Designing a nanobody against a bAvd-like protein

A phenylalanine stands out from a helical face of the target, a bAvd-like domain-containing protein from the Parcubacteria group. Leucines and isoleucines surround it, and a nanobody is modelled against this surface. All the structures and binding effects described here are estimated by computation, and only experiments could confirm them.

Target sequence: MYNDFPKAHRYTLGGKIEDYFLGLLENIFISIYLPPETKIPRLITAISKLDGIKFFLQIAWENKCIPNEKYATLSENLNEIGRMLGGWKKGLENKEKKTPVEVHVDNEESIR

Starting nanobody: EVQLLESGGGEVQPGGSLRLSCAASGFTSGIVLESWYRQAPGKQREWVSVIFLTVLPFYAESVKGRFTISRDNAKNTLYLQMSSLRAEDTAVYYCAKLYFSIRRPPKVYWGQGTLVTVKP

Predicted complex (target, then binder):
Amino acid sequence: MYNDFPKAHRYTLGGKIEDYFLGLLENIFISIYLPPETKIPRLITAISKLDGIKFFLQIAWENKCIPNEKYATLSENLNEIGRMLGGWKKGLENKEKKTPVEVHVDNEESIR
Amino acid sequence: EVQLLESGGGEVQPGGSLRLSCAASGFTSGIVLESWYRQAPGKQREWVSVIFLTVLPFYAESVKGRFTISRDNAKNTLYLQMSSLRAEDTAVYYCAKLYFSIRRPPKVYWGQGTLVTVKP
């Protein structure tokens, strides 16, 4: 019973959780294959999707759509994923600080 | 190194059923997102289903109500139970394991695929 969303919640909360999960998955897959200098915007989006998942899962739990044990397990693992994505983003940001020269190259050719 | 091996593909009549398996070997600790993709001839690879922690499954709209994803933790095996198969389900099916690590970027491992053919 707790594992099933009530009908009304399936069209609102369940749909939101699904959409955010698909967004998270898509943005992580894209980030893996992108060049490093273009990964950060996608990682920001992935982290935003993850935060949305946590938000809607908490609402589902508060409305008794998810048992306490399942919610605790999901929440712990989502927090761990968040730390891992944040660490990945931070590492990329530190590499950008080490190579700022690329930003100063186009003095006159920035027309396009 | 993680290696994924799909099995269970084959030929089936419309309306039939198949169960795909994805056995994983190598390191699996901390793996949180396991999924199925498929690629029909001449088409791009498309997402079919994902499961998080054996608890939270999601499905592409085209397969909802017909396919069920599940995991056997003891066998370290991911499953896709396919029912009410249609000609448009004909594709090579791939499992994917999205691997999260604290000290390294996330990494995706792909199986080699298993062919599902739904006869006309």

Residues are numbered sequentially along each chain, not by an antibody scheme, and every mutation is in the binder. At the start, the binder's CDR2 loop lies over the target's Phe21 and its neighbors Leu74 and Asn77, while CDR3 covers target Ile28, Phe29 and Trp88. The framework takes part too, with binder Lys64 forming a salt bridge to target Glu18.

Q: Binder Leu33, in CDR1, rests against target Phe21. What happens when p.Leu33Val shortens it?

A: The variant is a better predicted binder and becomes the running best. Val33 only grazes target Leu25. Binder Phe52 moves onto Leu25 and away from target Leu74, Leu78 and Ile81, while binder Val108 reaches target Tyr33. The smaller side chain may help by letting its neighbors settle differently.

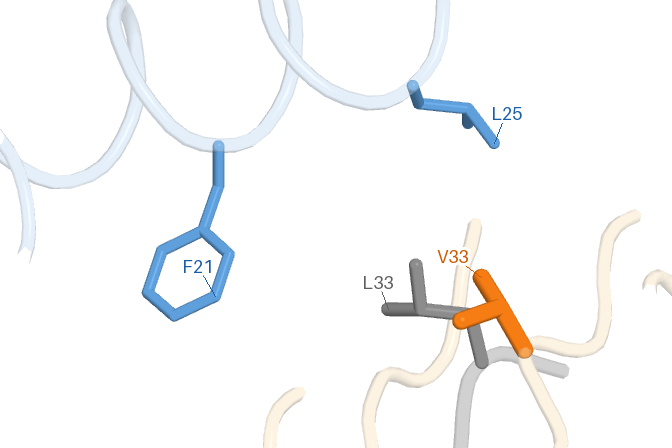
The p.Leu33Val mutation near target Phe21 and Leu25, with the old side chain gray, the new one orange and target residues blue. The close-ups each come from a single predicted structure, whose polar contacts are dashed; the text goes by what most predictions agree on, which may be fewer bonds.

Q: Binder Phe52 now touches target Phe21 and Leu25, binder Leu56 touches target Met1 and Phe21, and Ile102 in CDR3 brushes target Glu80 and Met84. How does p.Phe52Tyr/p.Leu56Val/p.Ile102Leu fare?

A: It scores below the running best and is dropped. Tyr52 meets target Phe21, Leu74 and Ile81, Val56 meets Leu74, and Leu102 meets Met84. Placing a hydroxyl among nonpolar groups could be costly, as could withdrawing position 56 from Phe21, but the effects cannot be separated.

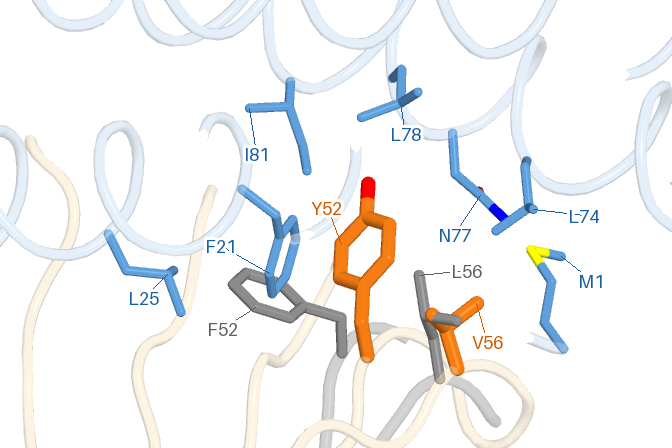
The p.Phe52Tyr/p.Leu56Val mutations among target residues including Met1, Phe21, Leu25, Leu74 and Ile81.

Q: Val55 in CDR2 has no lasting contact with the target. What does p.Val55Thr do?

A: The prediction hardly moves, so valine stays. Thr55 skims target Lys70 and Leu74, and binder Leu56 leaves target Met1. Threonine has nearly the shape of valine, which probably suffices at this peripheral spot.

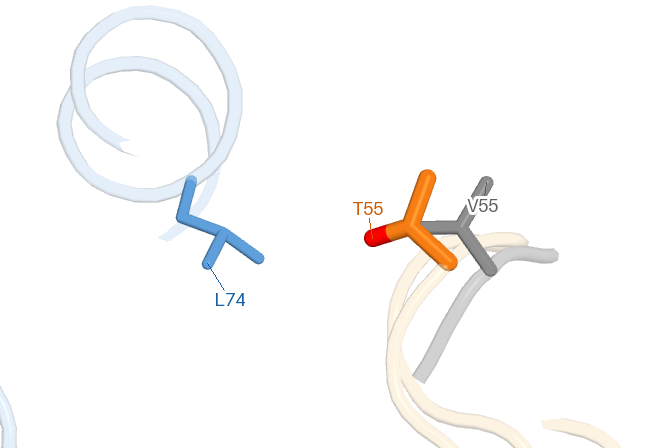
The p.Val55Thr mutation beside target Leu74.

Q: Tyr99 in CDR3 also lacks a stable partner on the target. What follows from removing its ring with p.Tyr99Val?

A: The variant scores about level with the running best and is not kept. Val99 likewise stays off the target, although binder Leu56 picks up target Leu74. The ring seems to add little to the modelled interface.

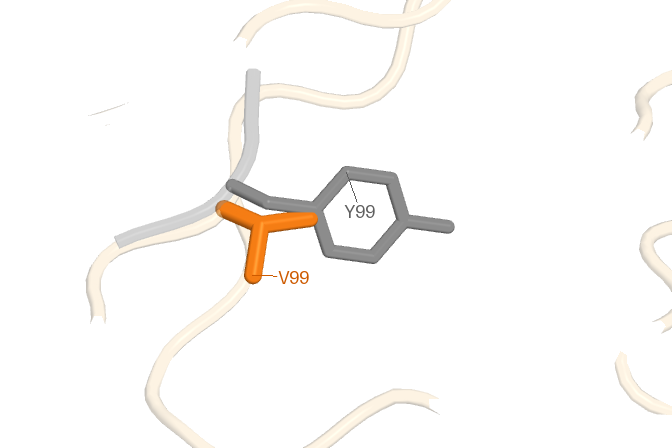
The p.Tyr99Val mutation, with no target residue near enough to draw.

Q: Thr54 in CDR2 makes no consistent contact either. How does the calculation treat the negative charge of p.Thr54Glu?

A: The mutation is favored and joins the running best. Glu54 itself does not engage the target, but binder Val33 now sits against target Phe21 and Leu25. Binder Phe52 trades target Leu25 for Leu74, and binder Phe100 leaves target Met84. The benefit may be indirect, and the contacts do not clearly explain it.

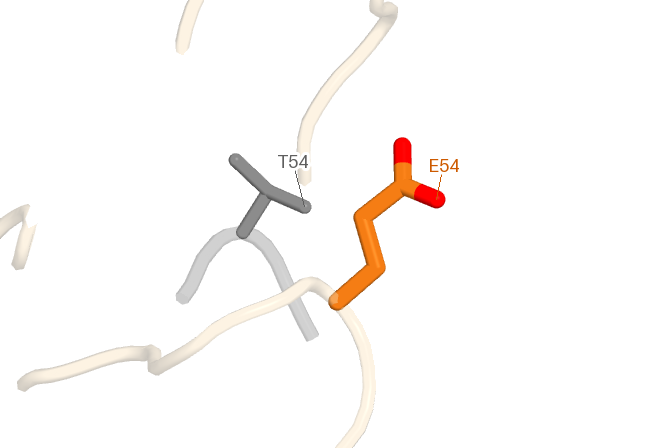
The p.Thr54Glu mutation, with no target residue in drawing range.

Q: In CDR2, Leu53 lies against target Thr73, Leu74 and Asn77, Val55 against target Lys70 and Leu74, and Phe58 against target Tyr2, Ile17, Glu18 and Phe21. What comes of p.Leu53Thr/p.Val55Thr/p.Phe58Ala?

A: This is a far poorer predicted binder, and it is discarded. Thr53 keeps only Asn77, Thr55 only Leu74 and Ala58 only Glu18. New contacts elsewhere, such as binder Val50 with target Phe21, do not compensate. The combined loss of nonpolar surface is the likely cause.

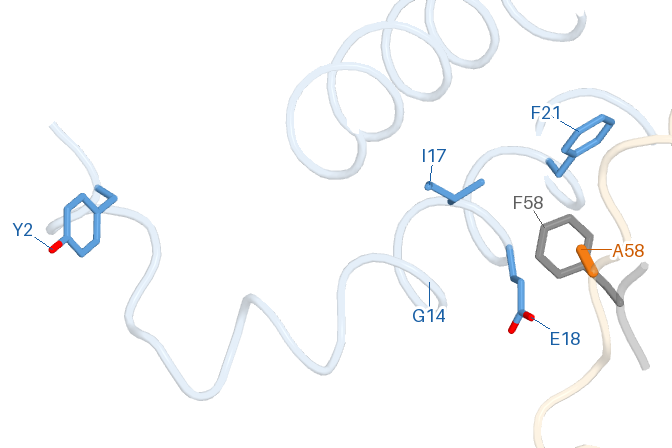
The p.Phe58Ala mutation of this variant, with target Tyr2, Gly14, Ile17, Glu18 and Phe21.

Q: Binder Val55 still touches target Lys70 and Leu74, Pro57 in the same loop has no steady partner, and binder Ile102 just reaches target Glu80 and Met84. Where does p.Val55Thr/p.Pro57Arg/p.Ile102Pro land?

A: It comes out ahead in the prediction, and all three mutations are carried forward. Thr55 keeps valine's partners, Arg57 finds none, Pro102 settles against target Met84, and binder Val50 gains target Phe21. Proline might steady CDR3, or its removal might relax CDR2. Because p.Val55Thr alone was neutral in an earlier design, the other mutations are likelier contributors, though neither is isolated.

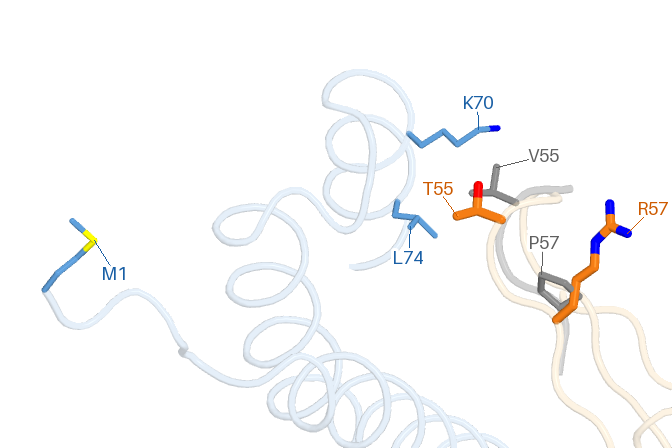
The p.Val55Thr/p.Pro57Arg mutations with target Met1, Lys70 and Leu74.

Q: Binder Phe58 now covers target Ile17, Glu18 and Phe21. What does p.Phe58Ala do by itself?

A: The variant is inferior by the score, so phenylalanine remains. Ala58 reaches only Glu18. A methyl group is apparently too short to cover the nonpolar patch formed by Ile17 and Phe21.

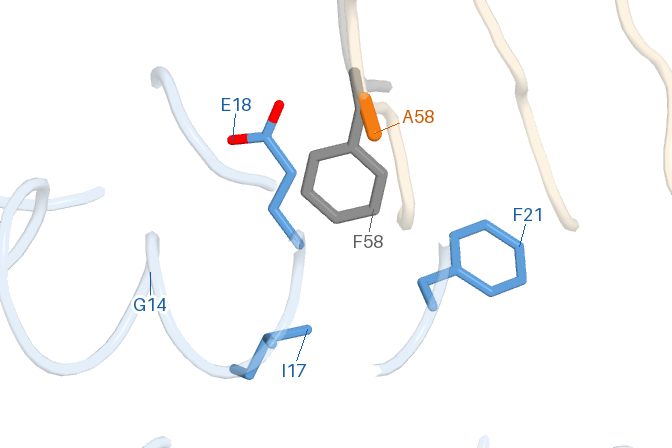
The p.Phe58Ala mutation facing target Gly14, Ile17, Glu18 and Phe21.

Q: Suppose that same ring, over target Ile17, Glu18 and Phe21, gives way to a branched chain. How does p.Phe58Ile compare?

A: It roughly ties with the running best, which stands. Ile58 touches target Glu18, Phe21 and Leu22. Binder Lys64 loses its salt bridge, and binder Phe52 and Phe100 let go of target Leu78 and Leu85, respectively. This suggests that position 58 can do without a ring if it still reaches Phe21.

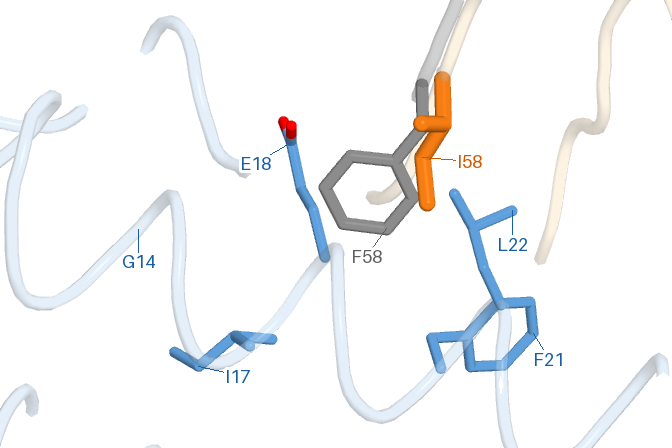
The p.Phe58Ile mutation with target Gly14, Ile17, Glu18, Phe21 and Leu22.

Q: Pro105 in CDR3 leans on target Trp88. What is the effect of p.Pro105Glu?

A: The calculation shows no real preference, and proline is retained. Glu105 keeps Trp88, adds target Ile32 and forms a salt bridge with target Lys39. An exposed ion pair often barely repays the cost of displacing water, which may be the case here.

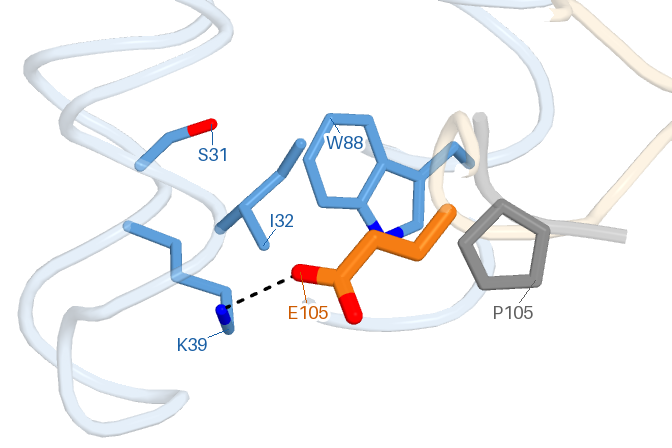
The p.Pro105Glu mutation with target Ser31, Ile32, Lys39 and Trp88.

Q: Arg103 in CDR3 has no persistent target contact. What if p.Arg103Asp reverses its charge?

A: Predicted binding is about the same, and the running best is unchanged. Asp103 is just as unengaged, so the charge here probably matters little.

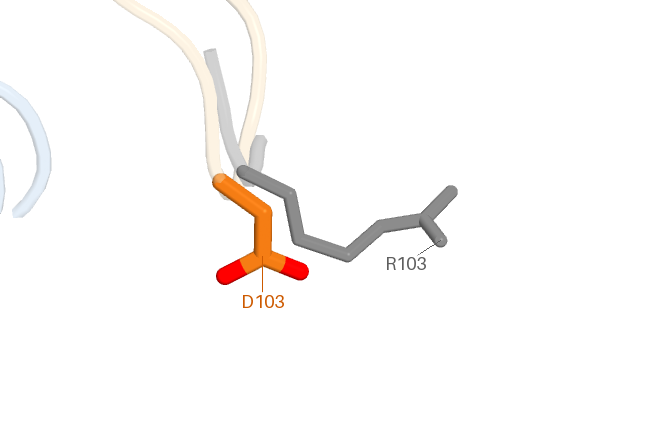
The p.Arg103Asp mutation, with no target residue close enough to show.

Q: Pro106 in CDR3 nestles against target Ile28 and Trp88. How does p.Pro106Asn perform?

A: It is strongly disfavored by the calculation and is set aside. Asn106 keeps Trp88 but loses Ile28. Farther off, binder Val33 and Val50 leave target Phe21, and binder Phe52 slides from target Leu74 to Leu25. Proline plausibly supplies both nonpolar surface and a fixed loop shape, which a flexible, polar asparagine does not.

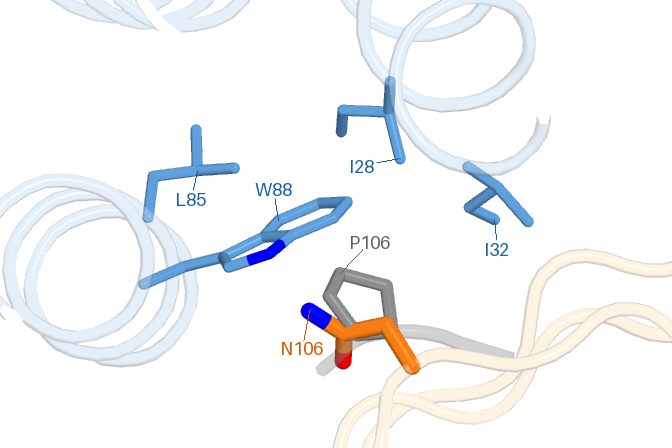
The p.Pro106Asn mutation with target Ile28, Ile32, Leu85 and Trp88.

Q: Ile31 in CDR1 contacts target Asn77, Glu80 and Ile81. What does the larger side chain of p.Ile31Trp bring?

A: The variant falls far behind in the prediction and is not adopted. Trp31 finds no stable contact, and the nanobody shifts on the target. Binder Val32 and Leu53 now meet target Ile81, while binder Val33 and Val50 lose target Phe21. The indole probably cannot fit where isoleucine sits.

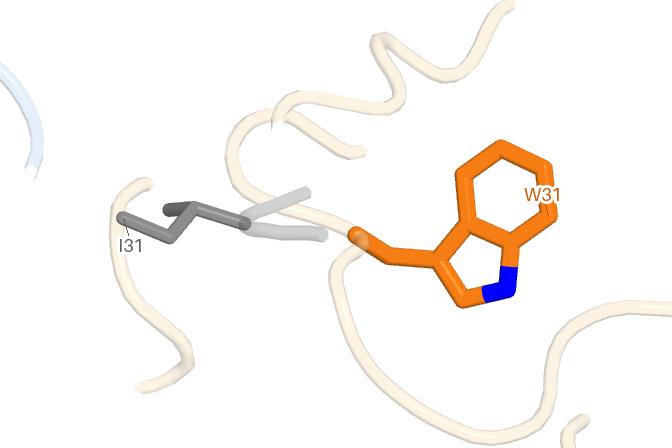
The p.Ile31Trp mutation, with the old binder laid onto the new pose and no target residue near enough to draw.

Q: Val108 in CDR3 sits among target Phe29, Ile32 and Tyr33. What results from p.Val108Glu?

A: It scores far below the running best, so valine stays. Glu108 hydrogen-bonds to Tyr33 but gives up valine's nonpolar contacts. The binder changes position, separating framework Tyr37 from target Phe29 and framework Trp47 from target Leu22. A hydrogen bond seems poor payment for pushing a charge into a hydrophobic patch.

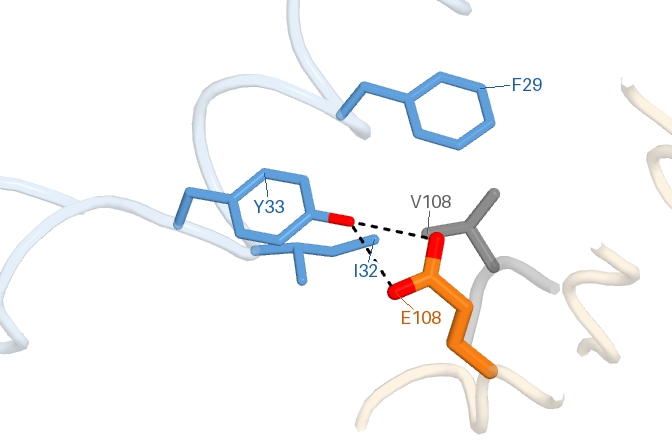
The p.Val108Glu mutation with target Phe29, Ile32 and Tyr33.

Q: Binder Phe58 still lies over target Ile17, Glu18 and Phe21. How does the flexible chain of p.Phe58Met do there?

A: The two designs are about even by the score, and phenylalanine is kept. Met58 touches target Glu18, Phe21 and Leu22, as isoleucine does. Taken with the alanine result, this points to a need for nonpolar bulk more than for a particular shape.

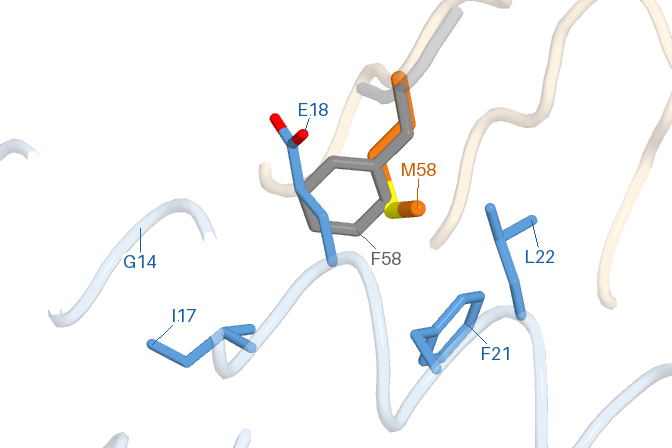
The p.Phe58Met mutation with target Gly14, Ile17, Glu18, Phe21 and Leu22.

Q: Val33 in CDR1 touches target Phe21 and Leu25. What happens when p.Val33Trp enlarges it?

A: The variant is a much poorer predicted binder and is rejected. Trp33 keeps those partners and adds target Leu24 and Ile81, while binder Phe100 loses target Leu85. The added contacts do not explain the drop, but crowding could, since valine is favored here over both leucine and tryptophan.

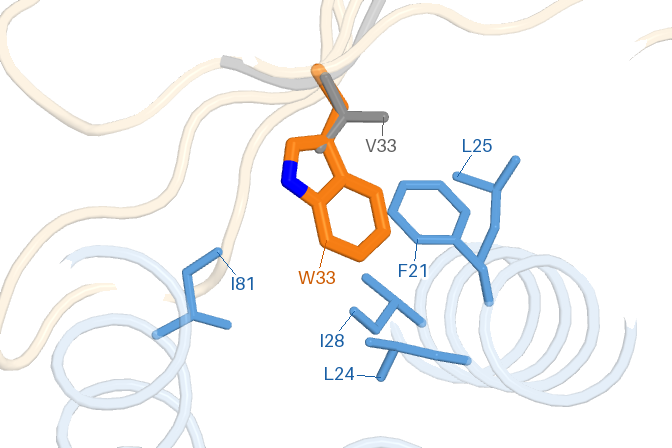
The p.Val33Trp mutation with target Phe21, Leu24, Leu25, Ile28 and Ile81.

The best design overall carries p.Leu33Val/p.Thr54Glu/p.Val55Thr/p.Pro57Arg/p.Ile102Pro. It is a far better predicted binder than the starting nanobody, and its interface is modelled with confidence.

Final nanobody: EVQLLESGGGEVQPGGSLRLSCAASGFTSGIVVESWYRQAPGKQREWVSVIFLETLRFYAESVKGRFTISRDNAKNTLYLQMSSLRAEDTAVYYCAKLYFSPRRPPKVYWGQGTLVTVKP

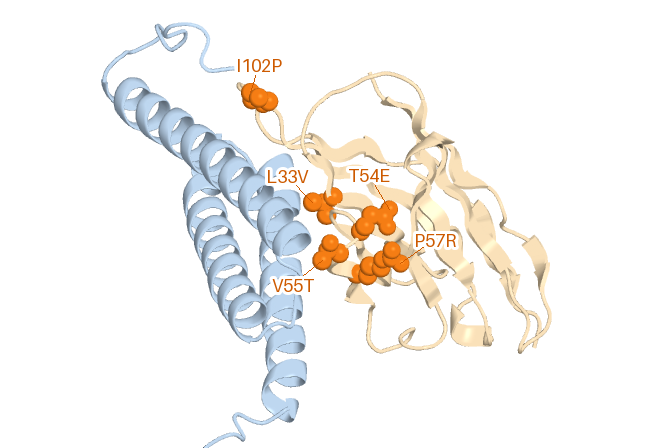
The final complex, with the target pale blue, the binder pale orange and the side chains that differ from the start as orange spheres.

For this target, the predictions favor a closely fitted, mostly nonpolar surface. Binder Val33, Val50, Phe52, Leu56 and Phe58 surround target Phe21. Position 33 does best with the small valine, while position 58 needs a sizable hydrophobic group, with phenylalanine, isoleucine and methionine about equal. Elsewhere, the calculation prefers binder Ile31 against target Ile81, binder Pro106 against target Ile28 and Trp88, and binder Val108 against target Phe29, Ile32 and Tyr33. Binder Leu98, Phe100 and the framework aromatics extend this surface, although no variant tests them.

The predictions disfavor tryptophan at binder positions 31 and 33, alanine at 58, polar asparagine at 106 and a negative charge at 108. Charge is better tolerated away from the core: glutamate is favored at 54, and acidic residues are neutral at 103 and 105. A new salt bridge, hydrogen bond or extra contact does not by itself improve predicted binding, so the nonpolar fit is the first thing to preserve.